# Reviewing a minibinder against a Bacillaceae 2'-5' RNA ligase family protein

The target is a 2'-5' RNA ligase family protein from Bacillaceae, or possibly one domain of it. The site combines one face of a helix with a neighbouring strand and its loops.

Target sequence: MKYAVELFFDEKTEGYVKSIWEGLKDKGITSKMADIQEIRPHITLAVYHAGIPIEQYIGTFKNAVDKLSSFQVKFESISVFPPSGDFPTSVVFAPPTMTTQLFNIHQHFYKDLHEYISYANGLYLPESWTPHCTYAIGLDDDAVIKTLNYCHGRFEPKDCTITEIGVVEIRMEDQPPSSKTIFSKQLT

Starting binder: MKRYSSVEEFIKEAVRRYLREIRENGRAVFKRLYAELDEEEPEDEDDYLAVIEVDENQRLVVRFNR

Co-folded model of the target and the binder:
């Protein structure tokens, strides 16, 4: 179990990504995203170890995001995180364009939450961050090919609005796995 | 530039090469692949270039240029 801070999209974009997850399931390519209970399409800003004092964190989080407004992101490609270590699985995702605005929002977030840095997963820190919206996880080589071919016929450049930011409780060890928003703020 | 019967065949061959090179060498050797399609007349220049790249972090990137 872990916690994350996630950016969520306008309704059109959320519906689009969910349609990709369900379409991959319907074609028998992969059901892994579609089967995670309560998961929403997102870009992850931060991941925290389960030991974080979550109620205290949410209090600080509310102050940190108080003045955050909605903003635009753009997707122009689909990418693959390749297998690494002893586990031969890939991830297919869409990376947003790294604008100055997106970079600054992410960096300011960590500045305001710096007291919790010892709980933070290093891959999401400003120097290491690869922002992404996940289409499929846990893919073998054949499933990567099928996923990219499925998405190729349905992908086009997208200008999207980030309309919400939330704290999410992630329980991948559960059956079924879940990703539940435990607090969120609508952005204006 | 290599010719393919479809974008799907191009993606298949490119991904197989990429994942093999990652497993065998820890990195892909190629940086960018282009494809012309055997059986289609392009509507404009962007329509008949399919591009697959490997970026600085060894991630495969598929660009859909239209």
């Amino acid at each position: 179990m872990k916690y994350a801070v996630e950016l969520f999209f306008d309704e059109k974009t959320e519906g689009y990504v969910k349609s990709i997850w369900e379409g991959l399931k319907d074609k028998g390519i992969t059901s892994k995203m579609a089967d995670i209970q309560e998961i929403r399409p997102h870009i992850t800003l931060a991941v925290y170890h389960a030991g974080i004092p979550i109620e205290q964190y949410i209090g600080t989080f509310k102050n940190a995001v108080d003045k955050l407004s909605s903003f635009q992101v753009k997707f122009e490609s689909i990418s693959v995180f390749p297998p690494s270590g002893d586990f031969p699985t890939s991830v297919v995702f869409a990376p947003p364009t790294m604008t100055t605005q997106l970079f600054n929002i992410h960096q300011h977030f960590y500045k305001d939450l710096h007291e919790y840095i010892s709980y933070a997963n290093g891959l999401y820190l400003p120097e290491s961050w690869t922002p992404h919206c996940t289409y499929a996880i846990g893919l073998d080589d054949d499933a990567v090919i099928k996923t990219l071919n499925y998405c190729h016929g349905r992908f086009e450049p997208k200008d999207c609005t980030i309309t919400e930011i939330g704290v999410v409780e992630i329980r991948m060890e559960d059956q079924p796995p879940s990703s539940k928003t435990i607090f969120s703020k609508q952005l204006t | 530039m290599k010719r393919y019967s479809s974008v799907e065949e191009f993606i298949k061959e490119a991904v197989r090469r990429y994942l093999r090179e990652i497993r065998e060498n820890g990195r892909a050797v190629f940086k960018r692949l282009y494809a012309e399609l055997d059986e289609e007349e392009p509507e404009d220049e962007d329509d008949y270039l399919a591009v697959i790249e490997v970026d600085e972090n060894q991630r495969l990137v598929v660009r859909f240029n239209r």

The binder has 66 residues, and every higher residue number here belongs to the target. Its helix 1 lies along the target helix from D141 to H152, while its strand 3 pairs with the target backbone at I78 and V80. All structures and binding outcomes below are predicted by computation, and none is measured.

## Helix 1 and the strand pairing

The first mutant combines E8S and Y18I in helix 1 with V62F in strand 3, and is a far poorer predicted binder than the start. S8 hydrogen bonds to N149 and H152, but I18 loses the tyrosine's contact with P82. F62 keeps the backbone pairing and spreads beyond L148 onto I78 and V80. Its bulk may disturb the neighbours, since L60 loses a hydrogen bond to S79 and V15 leaves V144.

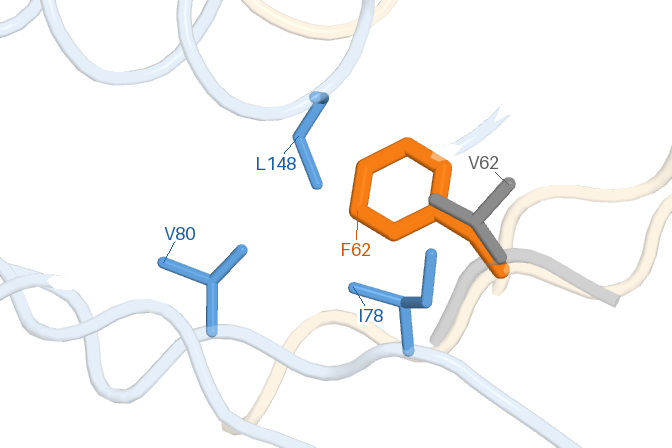
V62F beside target I78, V80 and L148, with the old side chain gray, the new one orange and target residues blue, as in all close-ups. These views use one predicted model apiece and draw its polar contacts as dashes; only those that persist from model to model count as bonds in the text.

Pairing E8H with Y18W is expected to enhance affinity. H8 still rests on N149, and adds hydrogen bonds to that residue's backbone and to H152. W18 covers V80 as well as P82, and its broad indole ring plausibly suits this nonpolar patch. Either swap could be responsible, and both enter the working design.

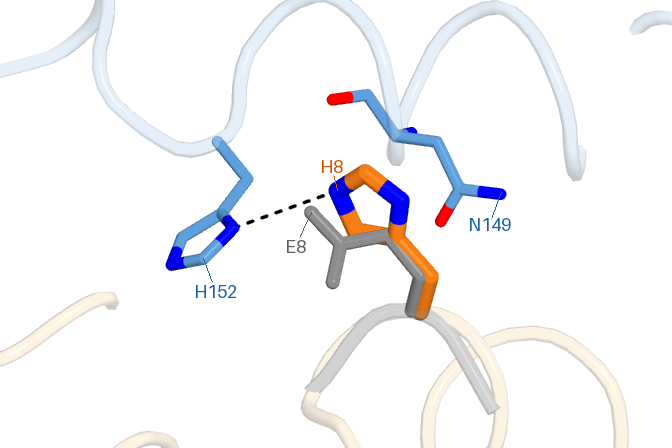
E8H with target N149 and H152.

With V15A, R23V, R63F and F64V, the mutant is a much poorer predicted binder. It has no reliable docked structure, so only the former contacts offer clues. V15 sits on V144 and I145, and F64 lies against I78, C151, H152 and F155, so smaller side chains probably leave gaps. Valine cannot replace the R23 salt bridge to D141, and F63 puts a nonpolar ring beside polar S77.

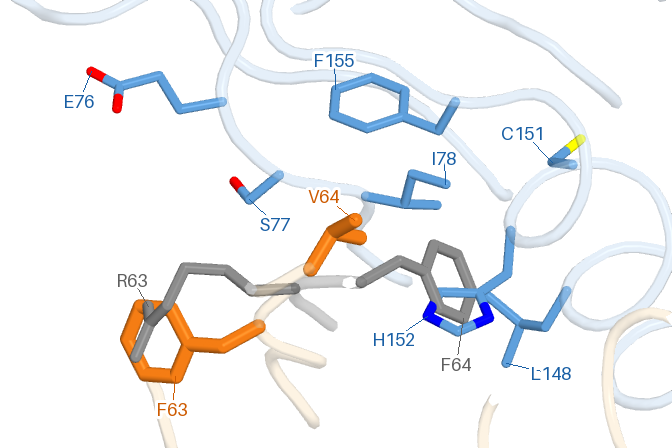
F64V and R63F near target S77, I78, C151, H152 and F155.

H8E, K12E, R32V and R59F together are expected to reduce affinity sharply. E8 keeps a hydrogen bond to H152 but loses the one to the N149 backbone. E12 lies on I145 as lysine does, and position 32, in strand 1, stays off the target. F59 retains the packing on F81 and T130 and adds P82, but cannot hydrogen bond to T130. That loss is one possible cause.

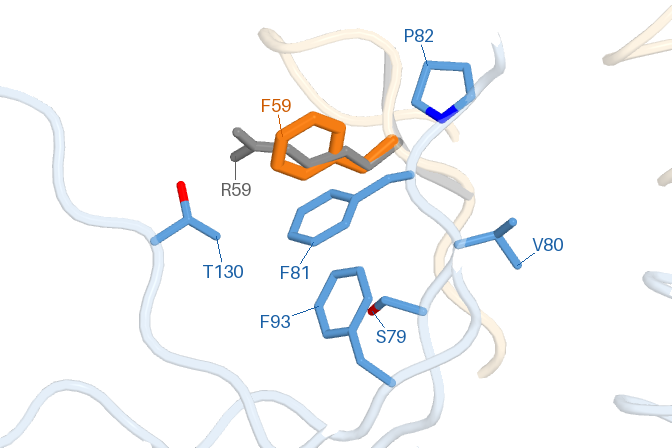
R59F with target F81, P82 and T130.

## Around the target helix

H8E appears again, now with E36N and L49D, and gives a better predicted binder. E8 rests on N149 and hydrogen bonds to H152, so histidine is evidently dispensable here. Neither loop position 36 nor position 49 in strand 2 makes lasting contact with the target, although the backbone of R66 gains a hydrogen bond to H152. The contacts leave the source of the gain unclear. All three swaps join W18 in the working design.

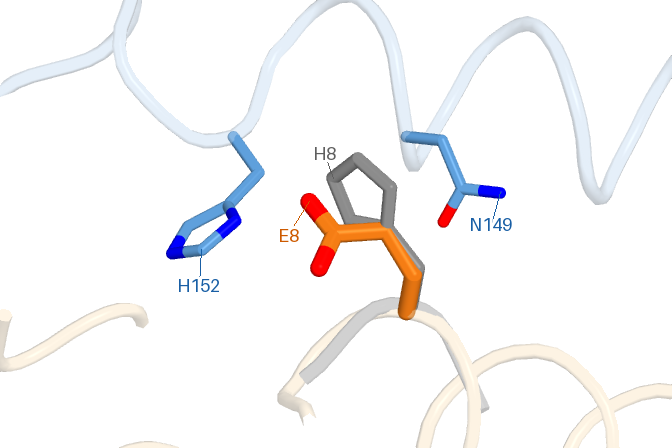
H8E with target N149 and H152.

K12E with D44S leaves predicted affinity essentially unchanged, and neither swap is kept. Loop position 44 is away from the interface. Lysine and glutamate at 12 both lie on I145, which suggests that the contact uses the carbon stem of the side chain and depends little on its charge.

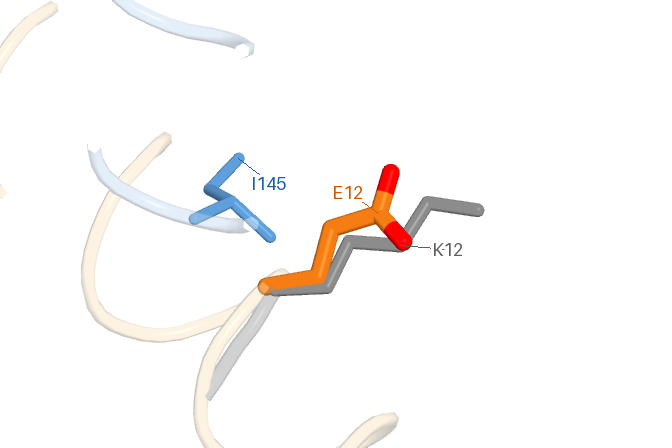
K12E against target I145.

The mutant carrying E8D, I11L, R23M and F64L is a far poorer predicted binder, and cannot be placed on the target with confidence. Aspartate shortens the reach toward H152, and leucine at 11 reshapes the side chain facing L148. Methionine removes the charge opposite D141, while L64 takes the flat ring away from C151 and H152. Any of these could contribute.

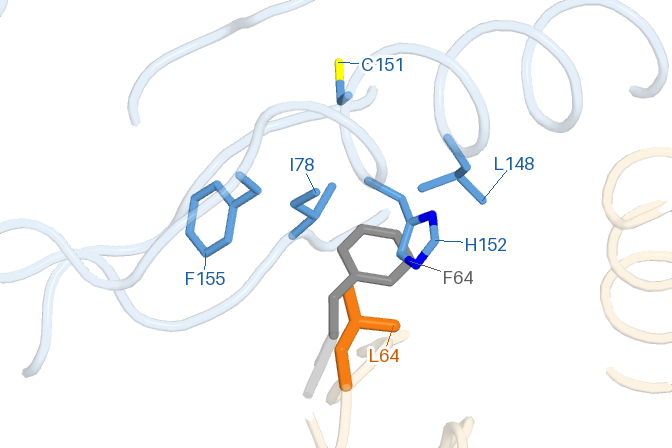
F64L near target I78, L148, C151, H152 and F155.

K12S, V15S and F64Y are expected to reduce affinity. S12 trades packing on I145 for a hydrogen bond to N149. Small, polar S15 only grazes I145 and L148, probably a poor substitute for valine on this nonpolar surface. Y64 leaves C151 and spreads over a wider area, from E76 to P157. Elsewhere, R16 loses the salt bridge to D142 that it makes in the working design, and V62 leaves L148.

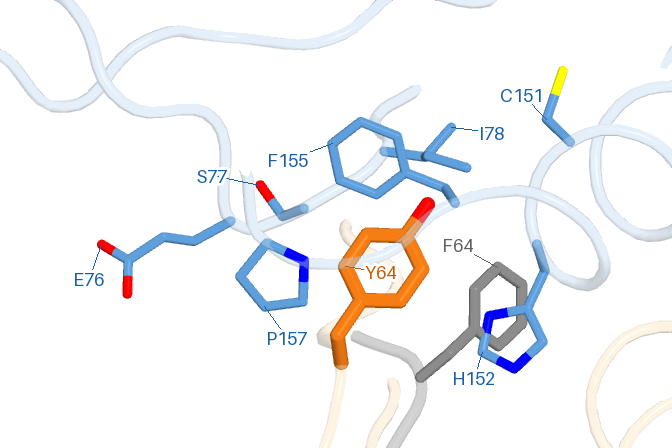
F64Y among target E76, S77, I78, C151, H152, F155 and P157.

Combining K12E, V29K, A35V and R66K yields a better predicted binder, and all four pass into the working design. E12 still lies on I145, and K66 keeps the hydrogen bond to H152, which uses the binder's backbone. Position 29, in a loop, and position 35, in strand 1, remain off the target. The contacts do not explain the gain. An effect on the binder's own fold is possible, since valine generally suits a strand better than alanine.

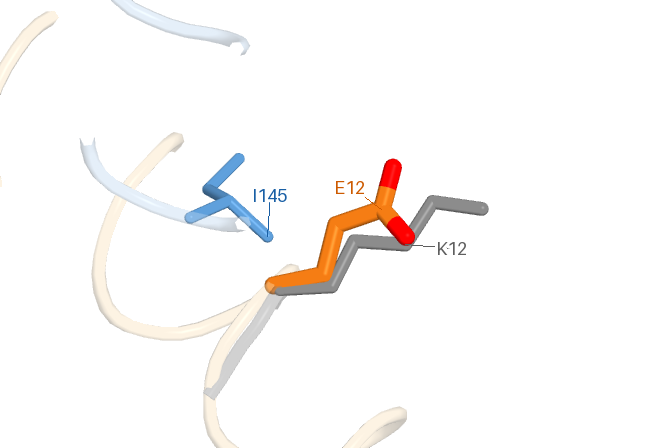
K12E beside target I145.

## The proline loop and the acidic end of the target helix

A poorer predicted binder results from W18Y, I22L and D49P. Y18 holds P82 but gives up V80, while L22 meets P82 as isoleucine does. L19 also leaves P83, and K66 loses its bond to H152. Reduced coverage by the smaller ring is a likely factor, though proline could also distort strand 2 without touching the target.

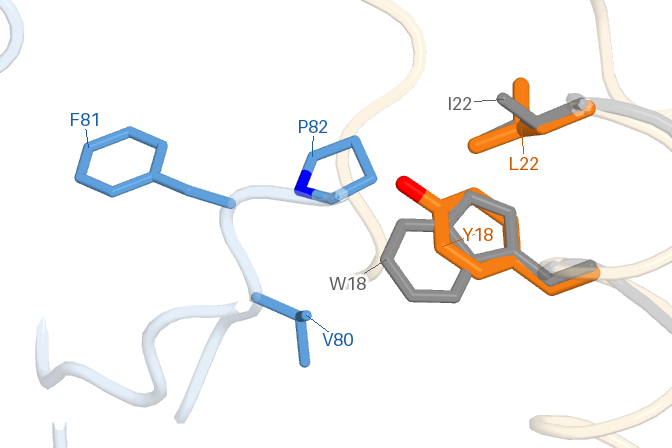
W18Y and I22L beside target V80, F81 and P82.

R16N, L19N, I22V and R59F are expected to reduce affinity greatly, and no dependable binding arrangement emerges. Asparagine at 16 lacks the charge that pairs with D142, and at 19 it replaces a nonpolar contact with P83 and D141. V22 offers P82 less surface, and F59 again cannot hydrogen bond to T130. With so much altered, no single swap can be blamed.

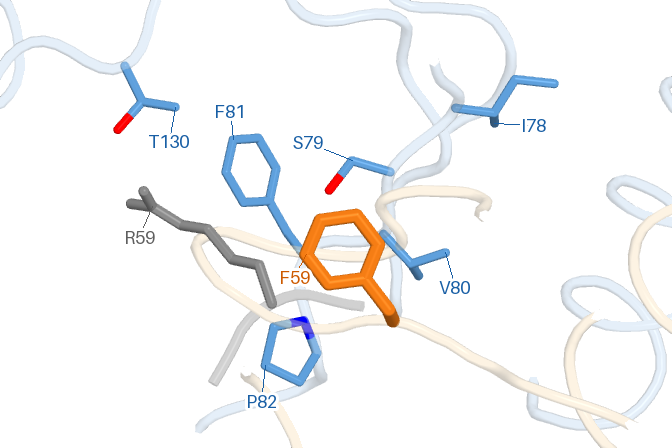
R59F, with the mutant laid onto the earlier design's pose, near target F81, P82 and T130.

Introducing E12R, R16K, I22A and R63E makes a much poorer predicted binder. R12 keeps the contact with I145. K16, though still positive, loses the D142 salt bridge and only brushes I145, so arginine's reach may matter. A22 falls short of P82. E63 gives up arginine's hydrogen bond to the E76 backbone and most of its contact with S77, perhaps because it brings like charges together.

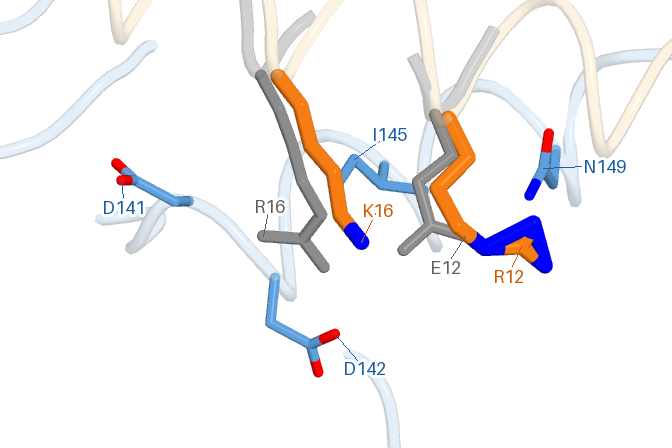
R16K and E12R near target D141, D142, I145 and N149.

## Strand 3 and the helix packed beside it

E8Q, V15I, R16M and F64W are expected to bring a large drop in affinity. Q8 stays on N149, but I15 shifts from V144 toward L148. M16 preserves the packing on I145 without the salt bridge to D142. W64 gains F155 and a hydrogen bond to H152 while leaving C151. Those additions apparently fail to offset the lost charge pair or the altered fit.

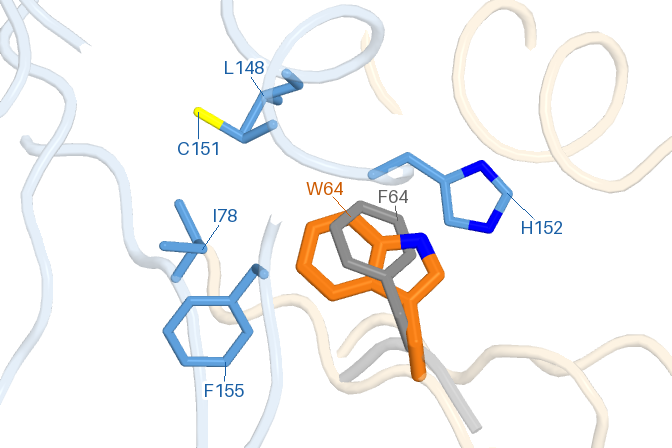
F64W among target I78, L148, C151, H152 and F155.

The mutant with W18Y, R59V and L60I is a poorer predicted binder. Y18 again misses V80. V59 touches F81 and F93, but loses both the packing and the hydrogen bond at T130. I60 retains leucine's backbone bonds to S79 and V80 and its packing on V80, which makes the other two swaps the likelier causes.

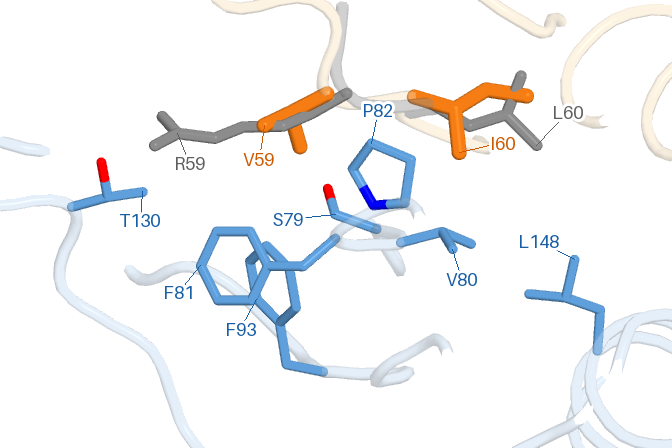
R59V and L60I with target S79, V80, F81, F93 and T130.

Affinity is also expected to fall with V7I, W18Y, V62I and K66R. I7 stays on H152, and I62 keeps both the pairing with I78 and the contact with L148. R66 lets go of H152, although arginine makes that bond in an earlier working design. Y18 once more covers P82 without V80, a loss shared by every return to tyrosine and a plausible common cause.

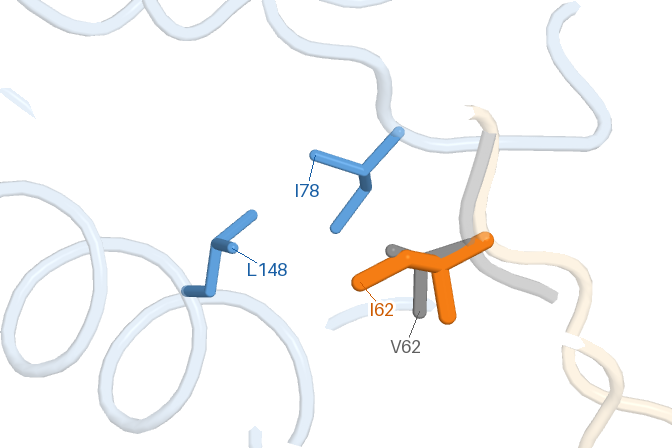
V62I with target I78 and L148.

## Along helix 1

E8N, V15I and R23H produce a far poorer predicted binder. N8 remains on N149. H23 touches P83 and hydrogen bonds to D141, but this replaces a salt bridge, and the one between R16 and D142 disappears too. I15 again trades V144 for L148, while I11 and V62 both leave L148. The extra carbon may be crowding a closely fitted part of the interface.

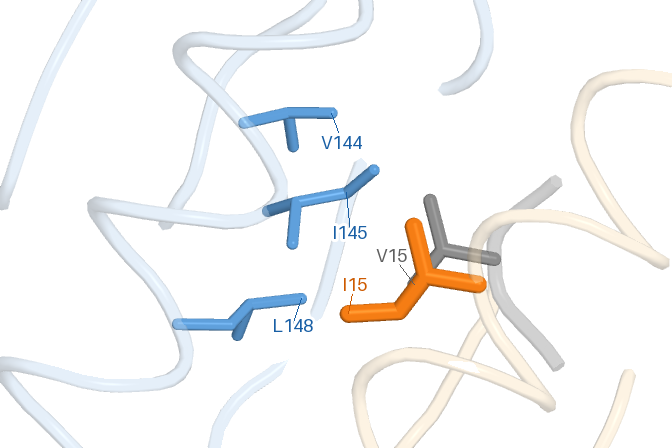
V15I against target V144, I145 and L148.

V7F with W18V is expected to reduce affinity substantially. F7 touches H152 as valine does, with no new partner for its added bulk. V18 loses both V80 and P82, much as isoleucine at this position fails to hold P82. E12 also slips off I145, and L19 off P83. The missing ring is the most apparent explanation, though F7 may contribute.

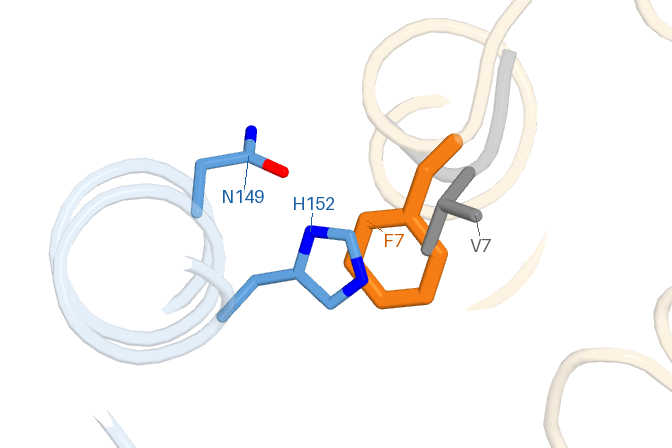
V7F beside target N149 and H152.

## The resulting complex

The best design overall is the working design formed by the K12E, V29K, A35V and R66K mutant, which also inherits Y18W, E36N and L49D. It is a far better predicted binder than the start, and its interface is modelled with confidence.

Final binder: MKRYSSVEEFIEEAVRRWLREIRENGRAKFKRLYVNLDEEEPEDEDDYDAVIEVDENQRLVVRFNK

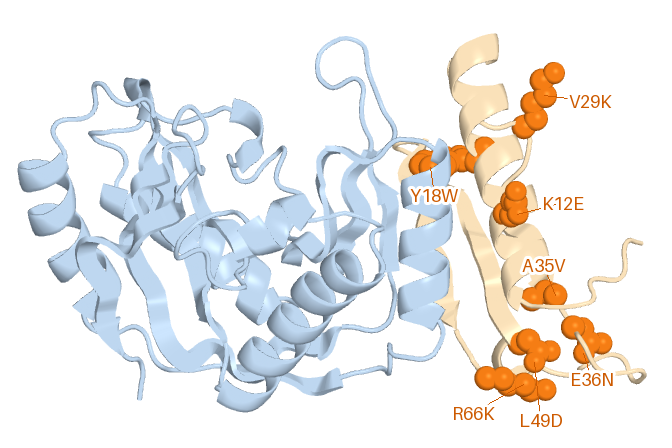
The whole final complex, with the target pale blue, the binder pale orange and side chains that differ from the start as orange spheres.

## What the target wants

The predictions favor a close nonpolar fit along the target helix, with V7 on H152, I11 on L148 and V15 on V144 and I145. Mutants with alanine, serine or isoleucine at 15 all fare worse. Near the proline loop, they favor tryptophan at 18 to span V80 and P82, supported by L19 and I22. Smaller side chains at these positions are best avoided.

Arginines at 16 and 23 are the favored partners for D142 and D141, and no mutant replacing either holds up. Position 12 accepts either charge on a side chain long enough to lie over I145. Position 8 accommodates glutamate or histidine beside N149.

In strand 3, the predictions favor keeping the backbone pairing through L60 and V62, with arginine at 59 for T130 and at 63 for E76 and S77. Phenylalanine is preferred at 64, where larger rings and smaller aliphatic side chains appear only in poorer predicted binders. Added bulk at 7 or 62 shows no benefit. Because every mutant combines swaps, these preferences are inferences from recurring patterns, and residues away from the interface may account for part of the predicted gain.